Client: What surface does this minibinder cover on its target, a glutathione transferase from Asteraceae?

Target: MPNDAYEKAQARFWVKFIAEKCHRAIFKVISSHGEEQAVAEAHEQLQFLENELNVRGNKFFGGDNIGLVDICAGYTVFWAGAAEEAIGTEVVVTKDKFPKIREWCDNCINCQVVKDGLPPRESLVAYYKGWFGKP

Starting binder: GITIEEIFELVIDNLDKIFEEIEYLKYLYKNKGKSIEELIEMFLDFLKDLFRKHFPDSEDPDEFFEKYFVRFLIVLLIHVINN

Consultant: A mostly helical one, combining an aromatic cluster, a hydrophobic patch and several basic side chains. The binder's first and third helices lie across it. All structures and outcomes here are computed, with no experimental measurement behind them. Each step mutates the baseline, the best binder so far.

Client: What does I4V+E23K+Y68E do?

Consultant: Binder Ile4 and Tyr68 both touch the target's aromatic cluster around Trp79, and Glu23 pairs with target Lys8. The variant ranks far worse. It has no reliable pose, perhaps because it sacrifices both packing and a salt bridge.

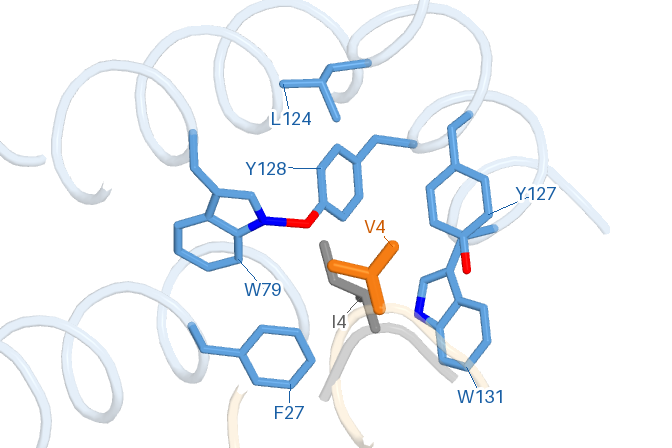
I4V near target Trp79 and Tyr127, with the old side chain gray, the new orange and target residues blue. Only one of the repeated predictions is pictured each time, with dashes for its possible hydrogen bonds; the text counts only contacts that most of the models share.

Client: And E5R+E9K+E23V+F64G?

Consultant: Binder Glu5 touches target Phe27 and Trp131, Glu9 and Glu23 pair with target Arg24 and Lys8, and Phe64 meets target Tyr127. Predicted binding is much weaker, with placement uncertain. Removing acids that face basic residues probably contributes.

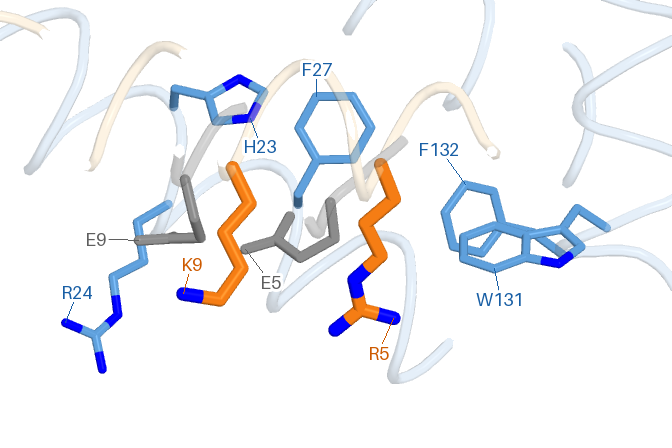
E5R+E9K near target Arg24, Phe27 and Trp131.

Client: What about E5G+E9K+V75L?

Consultant: Besides two of those glutamates, this changes Val75, which rests on target Val113, Asp116 and Gly117. It scores far below the baseline. No clear pose emerges, and the new lysine may repel target Arg24.

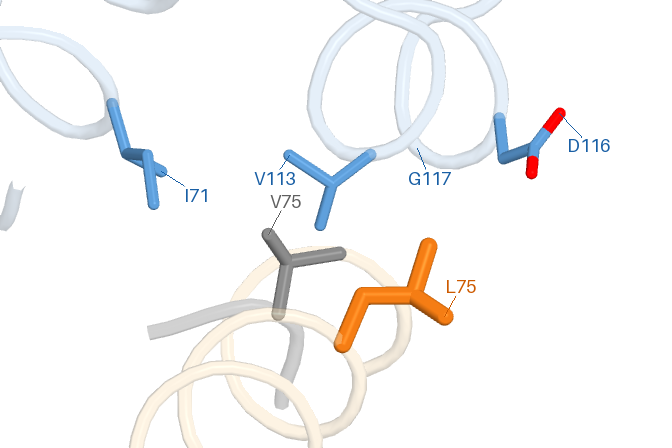
V75L near target Val113, Asp116 and Gly117.

Client: How does I12T+D13R+F19M fare?

Consultant: Binder Ile12 covers target Ala19 and Glu20, Asp13 grazes target Arg24, and Phe19 spans target Arg12, Val15 and Leu68. This is a much poorer predicted binder. Of those target partners, threonine keeps only Glu20, methionine only Leu68, and arginine none, suggesting a looser first helix.

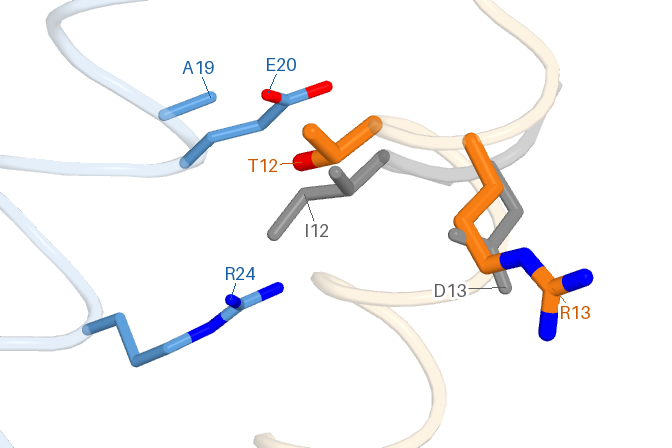
I12T+D13R near target Ala19, Glu20 and Arg24.

Client: And I4L+D16Y+F19D+F72I?

Consultant: Alongside binder Ile4 and Phe19, this alters Asp16, paired with target Arg12 and Lys16, and Phe72, seated on target Ile71, Cys72 and Tyr75. It ranks far worse, without a dependable pose. Lost salt bridges and a charge in a hydrophobic spot are plausible causes.

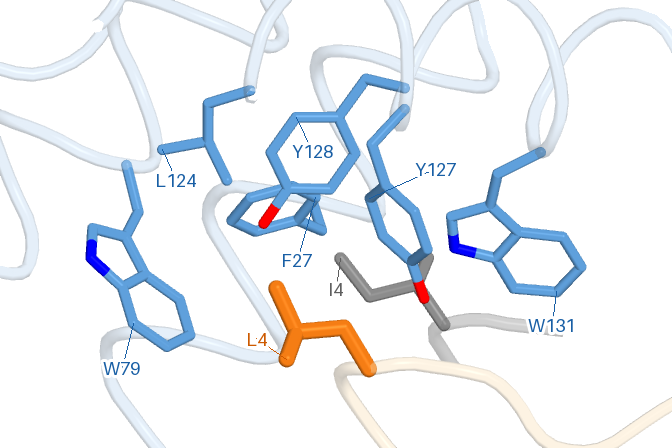
I4L near target Trp79, Tyr127 and Trp131.

Client: What happens with E5Y+K67S+R71T?

Consultant: Binder Glu5 lies against target Phe27, Lys67 skims the target's Pro120 region, and Arg71 hydrogen-bonds to the backbone of target Asp116. Predicted binding is far weaker. The pose is unresolved, though threonine may be too short for that bond.

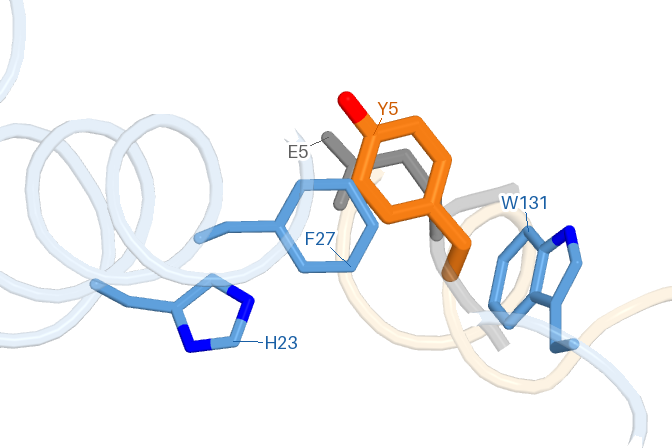
E5Y, overlaid on the baseline pose, near target Phe27 and Trp131.

Client: And E5I+F8L+K67N?

Consultant: Binder Glu5 and Lys67 change again, now with Phe8, which nestles among target His23, Tyr75 and Trp79. The result scores far below the baseline and cannot be placed reliably. Leucine may fill that aromatic space poorly.

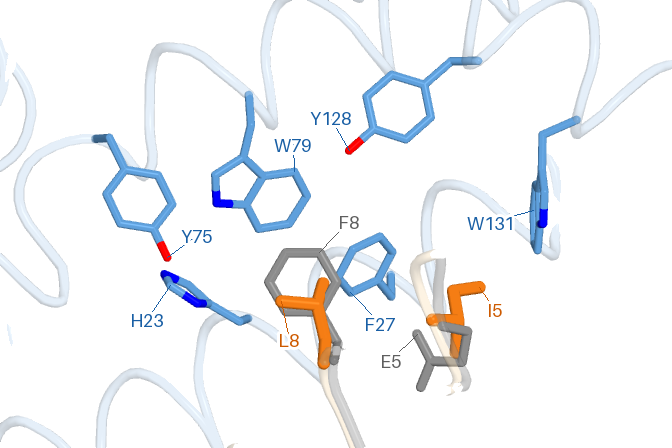
F8L+E5I near target His23, Phe27 and Trp79.

Client: What of I4V+I12M+E20Q+V75I?

Consultant: Binder Ile4 sits in the aromatic cluster, Ile12 on target Ala19 and Val75 on target Val113, while binder Glu20 brushes target Arg12. This ranks far worse. Val4 only grazes target Tyr128 and Trp131, Met12 reaches target Ala19 and Arg24, Gln20 has no lasting partner, and Ile75 keeps only target Asp116. Thinner packing seems a likely cause.

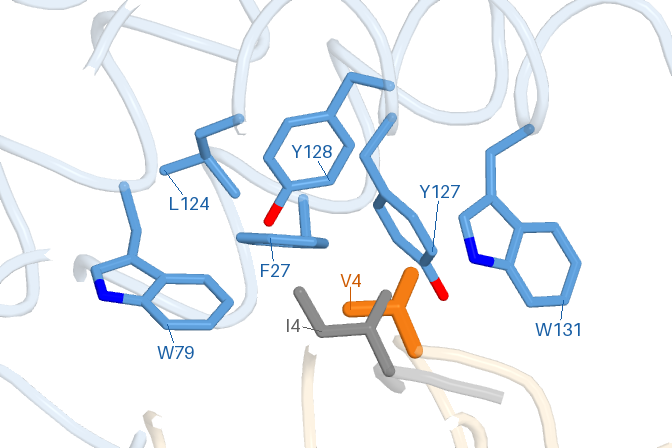
I4V near target Trp79, Tyr128 and Trp131.

Client: And D16I+F19L+L76F?

Consultant: Binder Asp16 and Phe19 both contact target Arg12, and Leu76 fits against target Ile71 and Cys72. The variant is a much poorer predicted binder, with no settled pose. Isoleucine cannot form salt bridges, and phenylalanine might crowd the hydrophobic patch.

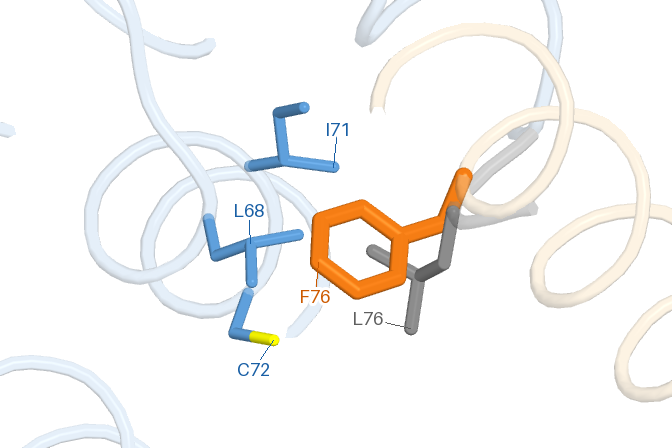
L76F, overlaid on the baseline pose, near target Leu68, Ile71 and Cys72.

Client: How about E5K+D16E+L76M?

Consultant: The originals touch the aromatic cluster, the basic residues and the hydrophobic patch, respectively. Predicted binding is much weaker. With the pose in doubt, contacts cannot say whether the charge reversal or the longer side chains matter more.

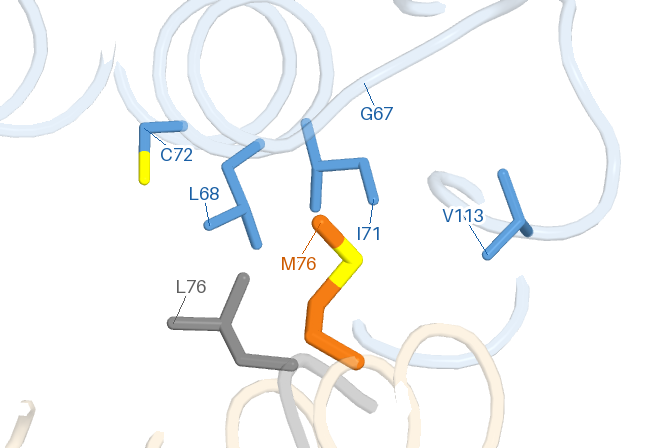
L76M, overlaid on the baseline pose, near target Ile71 and Cys72.

Client: And I4R+I12L+F64L?

Consultant: Binder Ile4 and Phe64 share target Tyr127, while Ile12 covers target Ala19. This step scores far below the baseline and yields no trustworthy pose. A charged arginine may fit badly where isoleucine sits among rings.

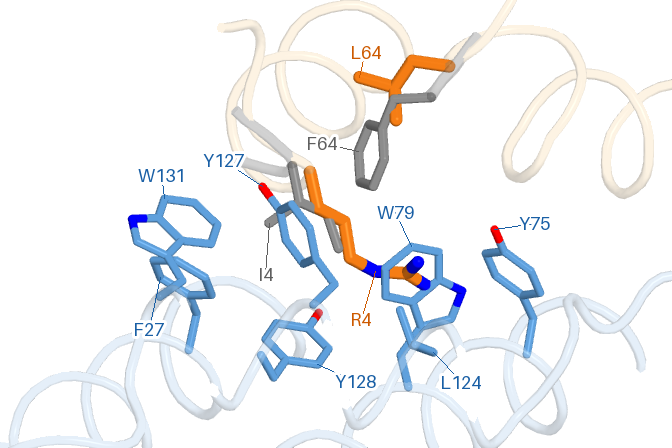
I4R+F64L, overlaid on the baseline pose, near target Trp79 and Tyr127.

Client: What does I4L+F8P+F19L+H79F give?

Consultant: Binder Ile4 and Phe8 contact target Trp79, Phe19 reaches target Leu68, and His79 meets target Gly67 and Ile71. It ranks far worse, with placement unclear. Proline probably disrupts the first helix, which also loses two rings.

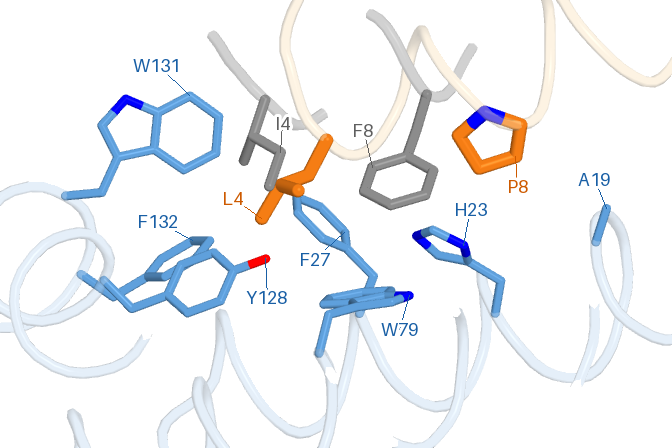
I4L+F8P near target His23, Trp79 and Trp131.

Client: And T3E+F64Y+F69L?

Consultant: The old residues touch target Trp131, Tyr127 and Trp79, respectively. Predicted binding is far weaker. Glu3 and Tyr64 add hydrogen bonds to target Trp131 and the target's Leu124 backbone, but Leu69 shifts to target Tyr75, and binder Tyr68 also leaves target Trp79. Covering that tryptophan may matter more than extra bonds.

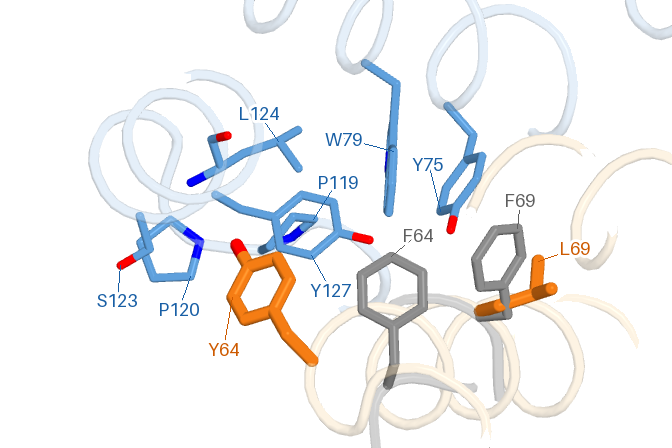
F64Y+F69L near target Tyr75, Trp79 and Tyr127.

Client: What about T3Y+L15V+F19E+F72T?

Consultant: Binder Thr3 touches target Trp131, Leu15 meets target Lys16, and both phenylalanines reach the hydrophobic patch. It is a far poorer predicted binder. No convincing pose appears, plausibly because polar side chains replace both rings.

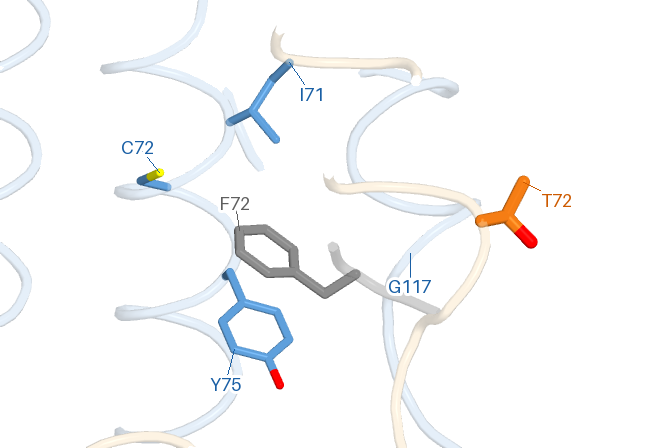
F72T, overlaid on the baseline pose, near target Ile71, Cys72 and Tyr75.

Client: And I4L+V11I+H54N?

Consultant: Binder Ile4 touches target Trp79, Tyr127, Tyr128 and Trp131; the other two lack stable target contacts. This scores above the baseline and replaces it. Leu4 keeps target Trp79 and Tyr127, including a backbone hydrogen bond to the latter, and Arg71 gains packing against target Asp116. Contacts don't clearly explain the gain, and no single mutation can take the credit.

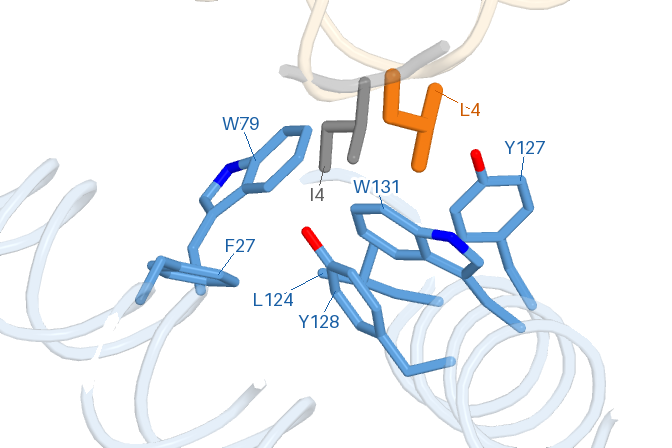
I4L near target Trp79, Tyr127 and Tyr128.

Client: How does I12V+K17E+V80I compare?

Consultant: Binder Ile12 covers target Ala19 and Glu20, Lys17 has no regular target partner, and Val80 brushes target Leu68. It ranks far worse than the new baseline. Val12 keeps only target Ala19, the other two hold no contact, and binder Asp13 loses a salt bridge to target Arg24. The first helix may sit less snugly.

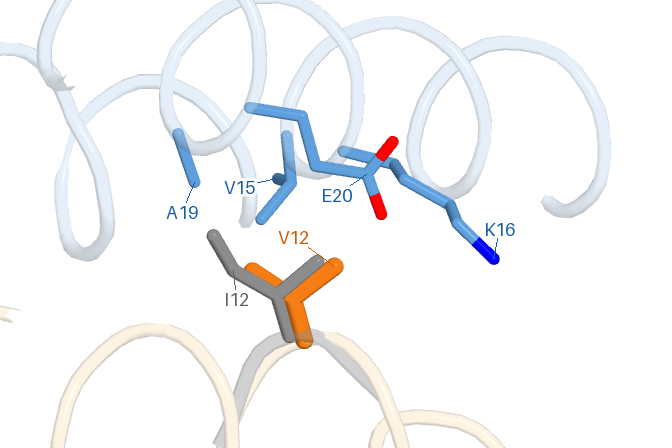
I12V near target Ala19 and Glu20, with the baseline binder overlaid on the new pose.

Client: And D13E+E23Q+Y68H+V75L?

Consultant: The two acids pair with target Arg24 and Lys8, Tyr68 lies among target Trp79, Pro119, Ser123 and Leu124, and Val75 meets target Val113. Predicted binding is much weaker and the pose doubtful. Histidine, smaller and more polar, may underfill the tyrosine's site.

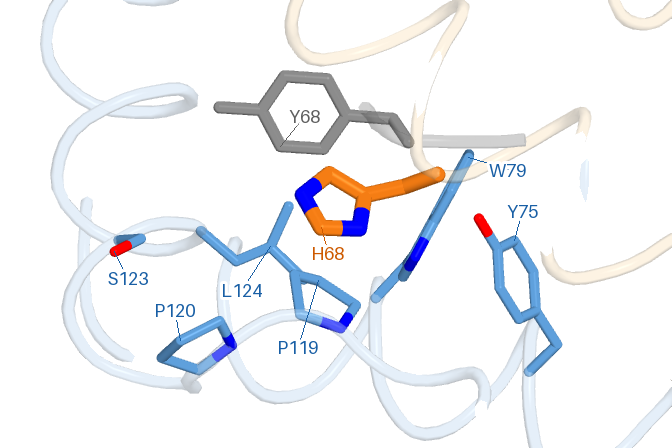
Y68H near target Trp79, Pro119 and Leu124.

Client: What comes of L4W+L15M+Y68R?

Consultant: Binder Leu4 and Tyr68 share target Trp79, and Leu15 rests on target Lys16. The variant scores far below the baseline, lacking a firm pose. Added bulk and charge could both disturb the aromatic cluster.

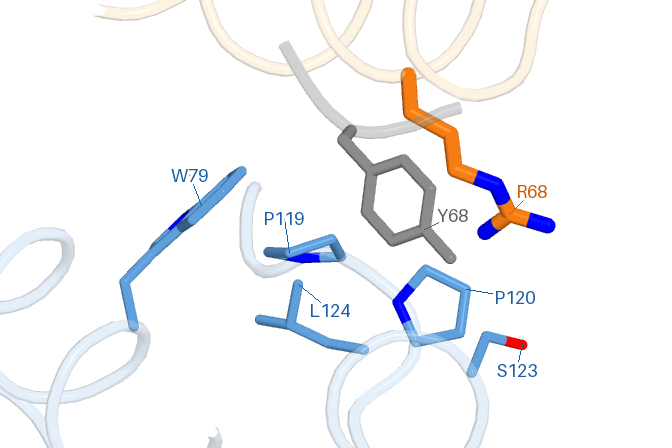
Y68R, overlaid on the baseline pose, near target Trp79 and Pro119.

Client: And I12V+E20D+R52K+P61A?

Consultant: Only binder Ile12 has consistent contacts, with target Ala19 and Glu20. This ranks better and becomes the baseline. Val12 keeps both partners, and Asp20 gains a salt bridge to target Arg12, although binder Asp13 loses its own. The new bridge may help, but no variant isolates it. Since I12V also appears in a much poorer predicted binder, its companions seem decisive.

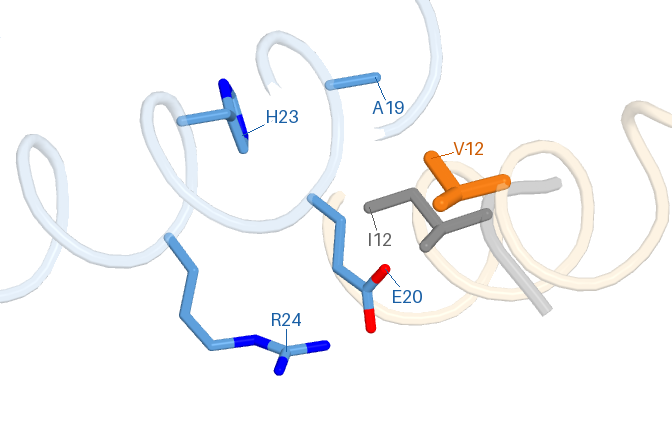
I12V near target Ala19 and Glu20.

Client: Which design is best overall?

Consultant: The one combining I4L+V11I+H54N with I12V+E20D+R52K+P61A. It ranks far better than the start, and its predicted interface is confident.

Final binder: GITLEEIFELIVDNLDKIFDEIEYLKYLYKNKGKSIEELIEMFLDFLKDLFKKNFPDSEDADEFFEKYFVRFLIVLLIHVINN

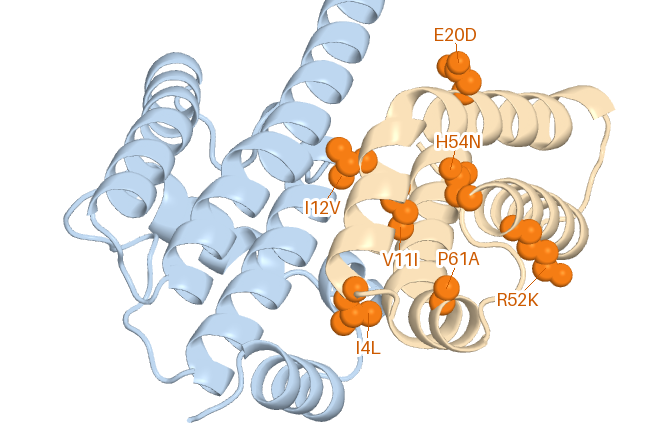
The final complex, with target pale blue, binder pale orange and side chains changed from the start as orange spheres.

Client: So what does this target want from a binder?

Consultant: The predictions favor hydrophobic packing bordered by acids, though grouped mutations make each preference an inference. Binder Leu4, Phe8, Phe64, Tyr68 and Phe69 supply an aliphatic side chain and rings around target Trp79 and Tyr127. Binder Phe19, Phe72 and Leu76 cover the patch at target Leu68, Ile71 and Cys72, while compact valines suit binder positions 12 and 75.

Acids are favored at binder positions 16 and 20, by target Arg12, and at position 5, where glutamate hydrogen-bonds to target His23 and Tyr128. The predictions argue against positive charges facing the basic residues, proline within the first helix, and smaller or charged replacements for the interface rings.